Design review of an antibody Fv against ArsD

The target is ArsD, a bacterial metallochaperone that delivers arsenite to an efflux pump. The site is a helical patch and the loops beside it.

Target sequence: MARLEIFEPARCCPSGVCGTNIDQGLVQFTADLEWVKSRGVEVERYNLAQQPDKFVQSEPVKNAMALAGDKCLPIILADGRIVAQNTYPDRSILARLAGLATE

Starting Fv: VH: EVQLVQSGGDLVQPGGSLRLSCAVSGFNFSGYVMTWVRQAPGRGLEWVSLIIFEDIPFYADSVKGRFTISRDNSKNTLYLQMNSLRVEDTAVYYCARKGSRDDDDQMRDYWGQGTLVTVSS VL: DIQMTQSPSALSASVGDRVTITCQASQDIGNYLNWYQQKPGKAPKLLIYDASNLQTGVPSRFSGGGSGTDFTFTISSLQPEDIATYYCHQTFTIPRTFGQGTKVELK

This is the structural model for those sequences.
Amino acid sequence: MARLEIFEPARCCPSGVCGTNIDQGLVQFTADLEWVKSRGVEVERYNLAQQPDKFVQSEPVKNAMALAGDKCLPIILADGRIVAQNTYPDRSILARLAGLATE
Amino acid sequence: EVQLVQSGGDLVQPGGSLRLSCAVSGFNFSGYVMTWVRQAPGRGLEWVSLIIFEDIPFYADSVKGRFTISRDNSKNTLYLQMNSLRVEDTAVYYCARKGSRDDDDQMRDYWGQGTLVTVSS
Amino acid sequence: DIQMTQSPSALSASVGDRVTITCQASQDIGNYLNWYQQKPGKAPKLLIYDASNLQTGVPSRFSGGGSGTDFTFTISSLQPEDIATYYCHQTFTIPRTFGQGTKVELK
Repeated sequence: MARLEIFEPARCCPSGVCGTNIDQGLVQFTADLEWVKSRGVEVERYNLAQQPDKFVQSEPVKNAMALAGDKCLPIILADGRIVAQNTYPDRSILARLAGLATE
Repeated sequence: EVQLVQSGGDLVQPGGSLRLSCAVSGFNFSGYVMTWVRQAPGRGLEWVSLIIFEDIPFYADSVKGRFTISRDNSKNTLYLQMNSLRVEDTAVYYCARKGSRDDDDQMRDYWGQGTLVTVSS
Repeated sequence: DIQMTQSPSALSASVGDRVTITCQASQDIGNYLNWYQQKPGKAPKLLIYDASNLQTGVPSRFSGGGSGTDFTFTISSLQPEDIATYYCHQTFTIPRTFGQGTKVELK
């Protein structure tokens, strides 16, 4: 199983719920990440506003952002390698990226 | 030894421009978030701006559109270009390196000595 | 924007006294709160990061606590060199914000 790190753009709150504003895609992605975690996958989530040091410390993320700025976010790393950019994958894709594929 | 040496403070008239500089040494400049914080005389600290990497800046609403943060990693220097200056921009301006890195630096923050900008007719 | 409100704005205390400063955030900021000390004419100095962690080289008489919206900063036994203004500072979101400061003076 891979360790997943998700690097997300700056938001007023990390969950995608900011007062009355709700990003349903982000709510679903958050639920899908919790499902992946329940299968024993290590998942860390970083927000550009809250953990900018994590971005600067990651060479793959630093290099991707040097080319595309924040347009490449979100970035997903599996065991330190970029496996997705500029997209919130659905549950089935997340499972594959984490190495949870059955059958 | 980590050092942040500031320059560029001056007395200017309202509407004028200044560029502040913060020359850094003793660490890998390109690996850190750099920040500007100001303090008006007798007042508290106010965050002004930060820059992530070379090209992702963020600004306080009070300076947005008038101030530009930038960095030149080949010169190890952080800049704050201040345009359309107002009397309320009068302050001591501090540059700072935020956060610690894996390169054996255990201090999270380092600050410049401050430079005074006075905006007055 | 997240407003940070410190209490008190100023205090006087004697050497050896316990000093407590509070900071309230206008929304839940988890533990993304730092405490700074500033002496006149000097740059701010980080004392406490992420609500409760003591910065390297800072004396153990300084401590921080709390999470969410309510935070405390404590000097267990005030020393003459602790005379300064203290600021809380949130790092939860952009724009970053400071409390208005608490000036600590000797009686």

All structures and outcomes here come from computational prediction, and no affinity has been measured. Numbering is sequential along each chain. Antibody residues carry HC or LC, for heavy or light chain, and all others belong to ArsD.

In the starting model, HC Phe53 lies against Phe55, Val56, Lys62 and Met65, while HC Val33, HC Ile52 and HC Phe58 together cover Leu48 and Pro52. The light chain meets Arg11, Pro14 and Ala49 to Gln51. Each trial is made from and compared with the reference, the best design so far.

Trial 1 combines HC Ser30Ala and LC Phe92Ile, and predicted affinity falls. In the reference, the serine only grazes Val56 and Lys62, whereas the phenylalanine rests on Pro14 and Gln50. The variant has no reliable pose, so lost ring packing is only a possible cause.

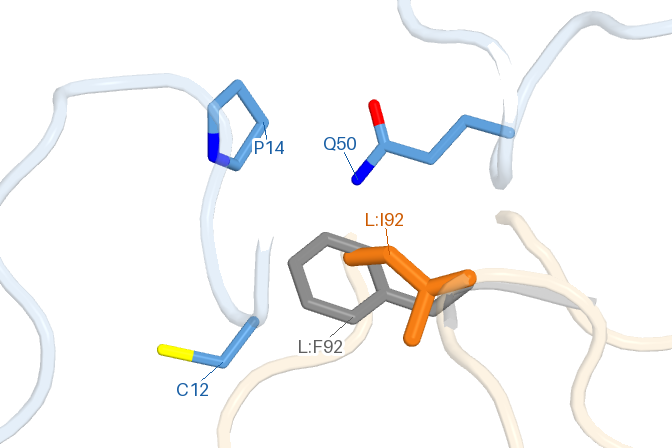
LC Phe92Ile is overlaid on the earlier pose near Cys12, Pro14 and Gln50, with the old side chain gray, the new one orange and target residues blue. The close-ups each come from a single predicted structure, whose polar contacts are dashed; the description keeps to bonds found in a majority of the models.

Trial 2, HC Phe53Pro, is computed to be unfavorable. The Fv can no longer be placed with confidence. Proline probably cannot span the surface from Phe55 to Met65 as the aromatic ring does, and it also constrains the backbone.

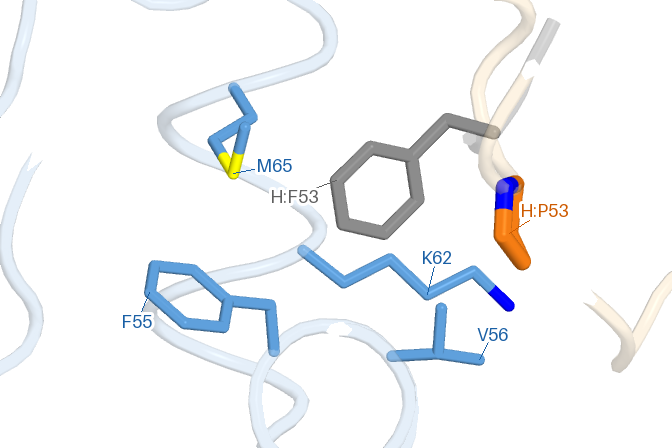
HC Phe53Pro is shown with Phe55, Val56, Lys62 and Met65.

Trial 3 pairs HC Arg101Leu with LC Tyr32Asn, and predicted affinity is essentially unchanged. The leucine gains packing on Gln57, while the asparagine gives up the tyrosine's contacts with Gln50 and Gln51. The pose shifts, with gains and losses that may cancel. Neither mutation is kept.

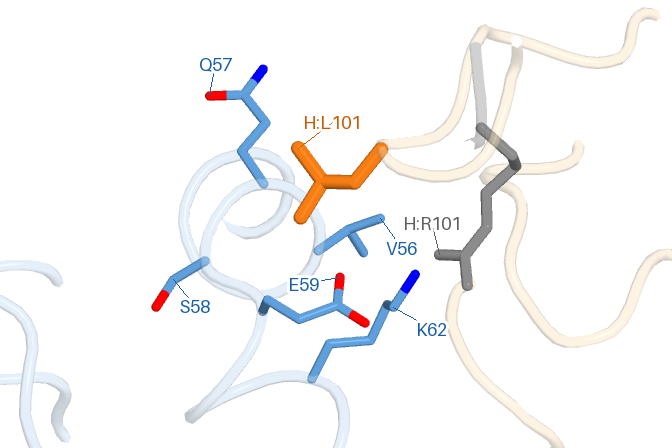
HC Arg101Leu is overlaid on the new pose near Val56, Gln57 and Lys62.

In trial 4, HC Ser100Leu and LC Phe92Ile are predicted to destabilize the complex. They replace a serine at the fringe of Asp53 and Gln57 and the ring over Pro14 and Gln50. Without a dependable pose, the contacts cannot say which matters.

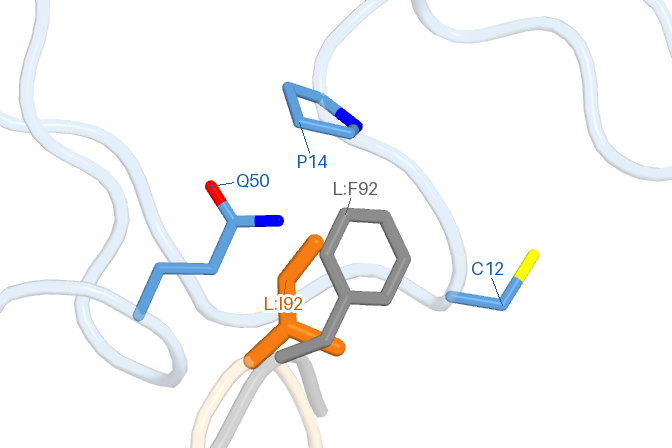
LC Phe92Ile is overlaid on the earlier pose beside Cys12, Pro14 and Gln50.

Trial 5 makes HC Ser30Ile and HC Phe58Leu, and predicted affinity decreases. The serine is peripheral, but the phenylalanine covers Leu48, which a smaller side chain may reach less well. The pose is uncertain and neither mutation is isolated.

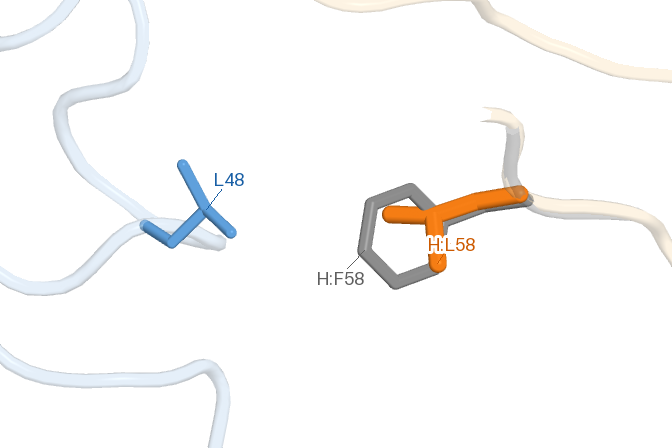
HC Phe58Leu is overlaid on the earlier pose next to Leu48.

Trial 6 tests HC Ser100Leu alone, and predicted affinity holds level. Leucine now leans on Asp53, a charged residue that offers little to a hydrocarbon, and it is not kept. This points to LC Phe92Ile as the likely liability in trial 4.

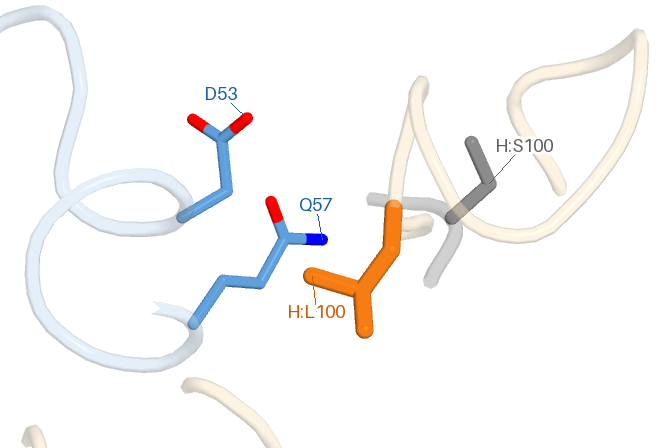
HC Ser100Leu is shown with Asp53 and Gln57.

Trial 7, HC Phe53Trp with LC Thr93Arg, is computed to be unfavorable. No trustworthy pose emerges. Tryptophan may be too bulky for the surface around Phe55 and Met65, or arginine may forfeit the threonine's hydrogen bond to the Arg11 backbone. The starting design remains the reference.

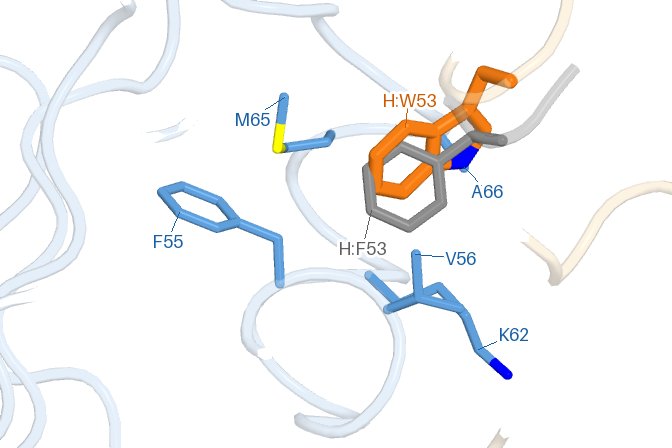
HC Phe53Trp is shown among Phe55, Val56, Lys62, Met65 and Ala66.

Trial 8 makes LC Tyr32Phe, and predicted affinity rises sharply. The ring stays on Gln50 and, lacking its hydroxyl, packs against Gln51 instead of hydrogen bonding to it. Such a bond competes with water and may be worth little, but the contacts do not explain so large a gain. This becomes the reference.

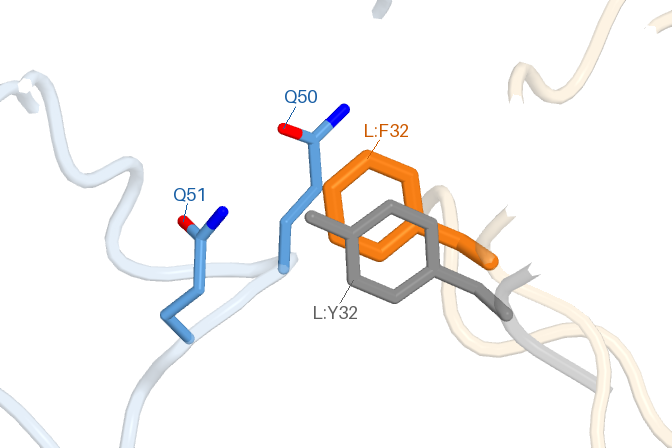
LC Tyr32Phe is shown with Gln50 and Gln51.

In trial 9, HC Gly31Arg and LC Phe92Ala are predicted to stabilize the complex. Arginine keeps the backbone hydrogen bond to Gln57 and adds packing there. Alanine sheds the ring's contacts, which in this reference are Cys12, Cys13 and Gln50, yet preserves the backbone bond to Gln50. The ring is therefore dispensable here, and isoleucine's earlier trouble may lie in its branched shape. Both mutations are carried forward and share the credit.

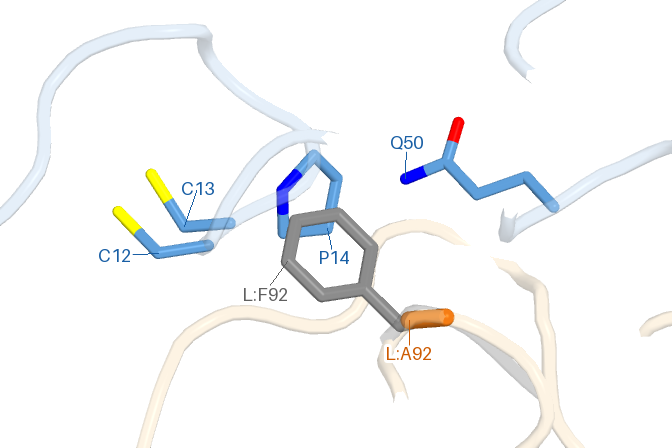
LC Phe92Ala is shown with Cys12, Cys13, Pro14 and Gln50.

Trial 10 introduces HC Arg31Asn and LC Gly30Asp, with no clear change in predicted affinity. Asparagine retains the backbone bond to Gln57 and trades packing there for a hydrogen bond to Lys62. LC position 30 makes no lasting contact either way. The reference stands.

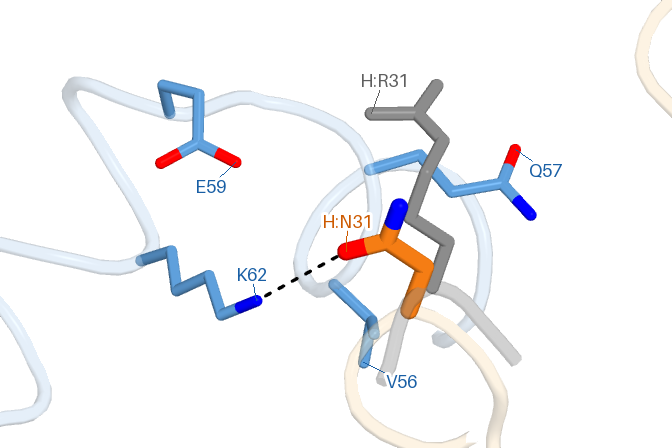
HC Arg31Asn is shown with Val56, Gln57, Glu59 and Lys62.

Trial 11 combines HC Val33Ile and HC Arg101Gly, and predicted affinity falls steeply. In the reference, the valine sits on Pro52, and the arginine makes a salt bridge and a backbone hydrogen bond with Asp53. Crowding or the missing charge could be responsible, but the variant's pose is unresolved.

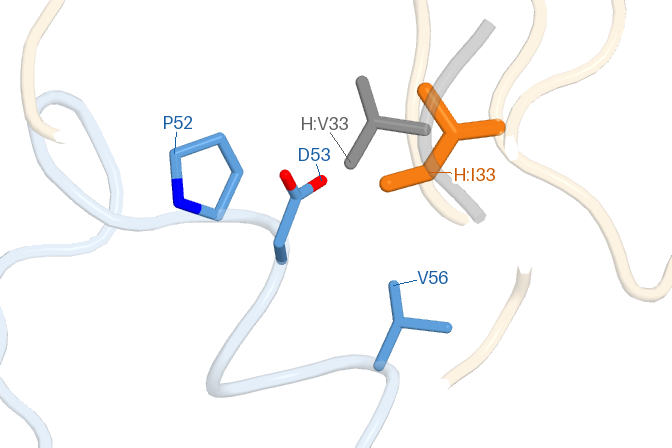
HC Val33Ile is shown beside Pro52, Asp53 and Val56.

Trial 12, HC Tyr32Asp with HC Phe53Arg, is computed to be strongly unfavorable. The tyrosine only skims Val56 and Gln57, while the phenylalanine occupies a largely nonpolar surface that includes Lys62. A positive charge plausibly suits that spot poorly, though there is no reliable pose to confirm it.

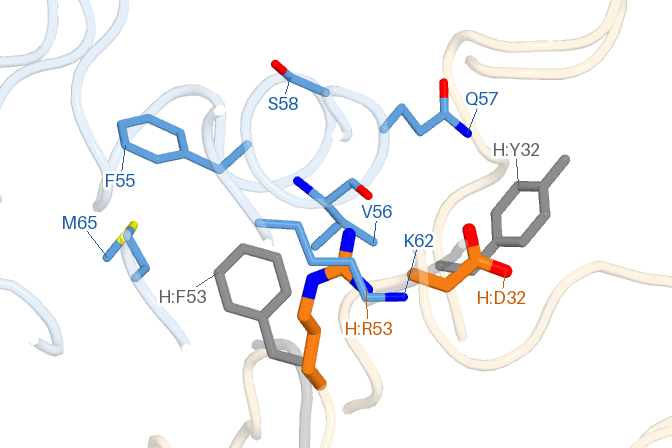
HC Phe53Arg and HC Tyr32Asp are overlaid on the earlier pose near Phe55, Val56, Gln57, Lys62 and Met65.

Trial 13 makes HC Ile56Tyr and LC Ile94Leu, and predicted affinity increases. The old isoleucines scarcely reach Met65 and Ala49, respectively. Tyrosine now lies against Met65 and hydrogen bonds to Asp70, as suits a ring with a polar tip, while leucine settles on Ala49. Either or both may supply the gain, and both enter the reference.

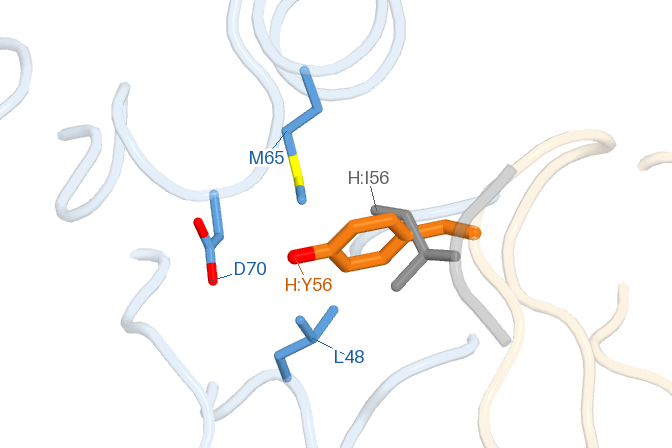
HC Ile56Tyr is shown with Leu48, Met65 and Asp70.

In trial 14, HC Tyr32Pro and HC Phe53Leu are predicted to destabilize the complex severely. Leucine keeps Val56 and Lys62 but loses Phe55 and Met65, and proline makes no sustained contact. The pose shifts, breaking the backbone bonds from HC Arg31 to Gln57 and from HC Val33 to Asp53, perhaps because proline distorts the loop between them.

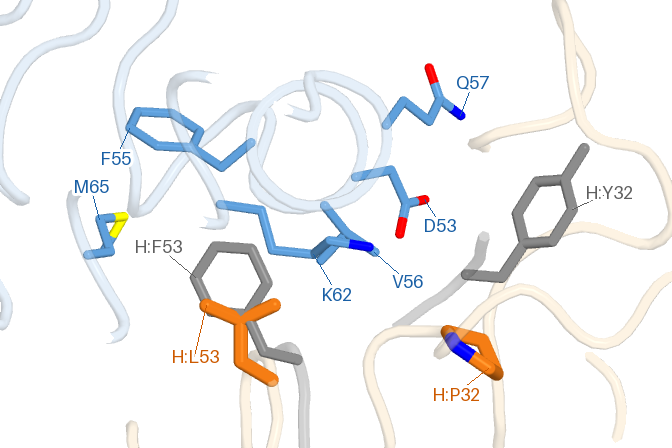
HC Phe53Leu and HC Tyr32Pro are shown with Asp53, Phe55, Val56, Gln57, Lys62 and Met65.

Trial 15, the reversion LC Phe32Tyr, leaves predicted affinity about the same. Tyrosine still packs against Gln50 and adds hydrogen bonds to Gln50 and Gln51 without evident benefit. The advantage seen in trial 8 thus seems to depend on the surrounding sequence. Phenylalanine stays.

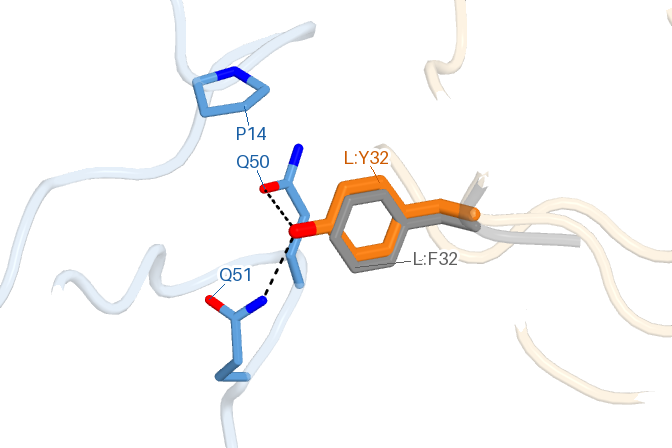
LC Phe32Tyr is shown with Pro14, Gln50 and Gln51.

Trial 16 pairs HC Val33Leu with LC Phe32Asn, and predicted affinity decreases greatly. Leucine exchanges Pro52 for Val56 and loses the backbone bond to Asp53, while asparagine leaves Gln50. In the shifted pose, HC Arg31 moves from Gln57 to a salt bridge with Glu59, close to the like charge of Lys62. Since trial 3 tolerates this asparagine, the leucine is suspect, although the backgrounds differ.

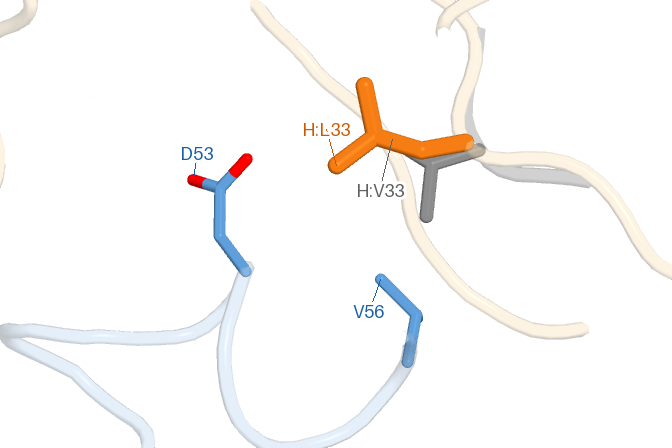
HC Val33Leu is overlaid on the new pose beside Asp53 and Val56.

Trial 17, HC Ile52Trp with HC Phe53Met, is computed to be highly unfavorable. Tryptophan keeps Leu48 and Pro52 and adds Val56, but methionine loses Phe55 and Val56. Elsewhere, HC Tyr56 gains Gly69 and LC Leu94 leaves Ala49. Added bulk next door apparently cannot replace the phenylalanine's fit.

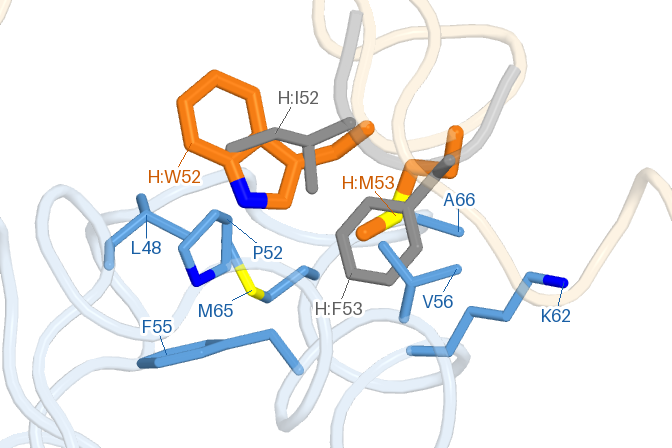
HC Ile52Trp and HC Phe53Met are shown with Leu48, Pro52, Phe55, Val56, Lys62 and Met65.

Trial 18 makes LC Leu94Arg, and predicted affinity falls sharply. Arginine still touches Ala49 and adds a hydrogen bond to the Leu48 backbone. HC Ser100 gains a bond to Gln57, while HC Val33 loses its backbone bond to Asp53. That loss, or the cost of partly burying a charge, may outweigh the new bonds.

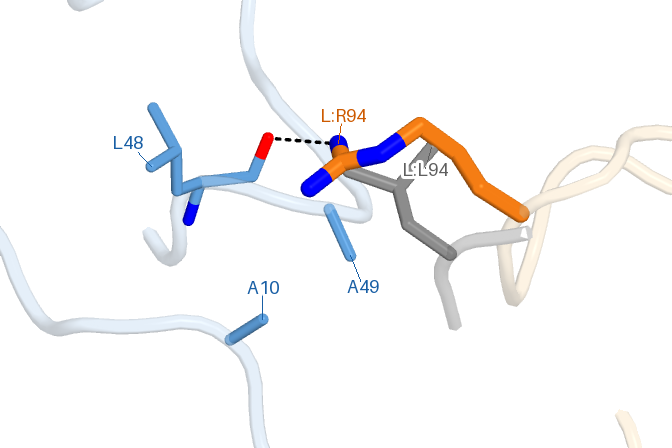
LC Leu94Arg is shown with Ala10, Leu48 and Ala49.

The best design is that of trial 13, with predicted affinity far above the start and a confidently modelled interface. It carries HC Gly31Arg, HC Ile56Tyr, LC Tyr32Phe, LC Phe92Ala and LC Ile94Leu.

Final Fv: VH: EVQLVQSGGDLVQPGGSLRLSCAVSGFNFSRYVMTWVRQAPGRGLEWVSLIIFEDYPFYADSVKGRFTISRDNSKNTLYLQMNSLRVEDTAVYYCARKGSRDDDDQMRDYWGQGTLVTVSS VL: DIQMTQSPSALSASVGDRVTITCQASQDIGNFLNWYQQKPGKAPKLLIYDASNLQTGVPSRFSGGGSGTDFTFTISSLQPEDIATYYCHQTATLPRTFGQGTKVELK

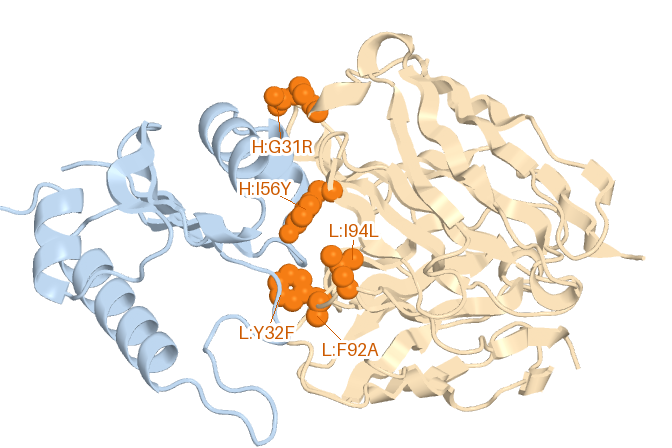
The final complex shows ArsD in pale blue and the Fv in pale orange, with side chains changed from the start as orange spheres.

The predictions favor a closely fitted hydrophobic center, with HC Phe53 against Phe55, Val56, Lys62 and Met65, HC Ile52 on Leu48 and Pro52, and the small HC Val33 on Pro52 and Asp53. Around it, they favor tyrosine at HC 56 to reach Met65 and Asp70, an aromatic ring at LC 32 over Gln50, and an aliphatic side chain at LC 94 on Ala49. The backbones of HC 31, HC 33 and LC 92 hydrogen bond to Gln57, Asp53 and Gln50, respectively, and LC Arg96 bonds to the Ala49 backbone. Arginine or asparagine serves at HC 31, and alanine suffices at LC 92.

They disfavor arginine at LC 94 and every tested variant that replaces HC Phe53, enlarges HC Val33 or puts isoleucine at LC 92, although most of that evidence comes from paired mutations.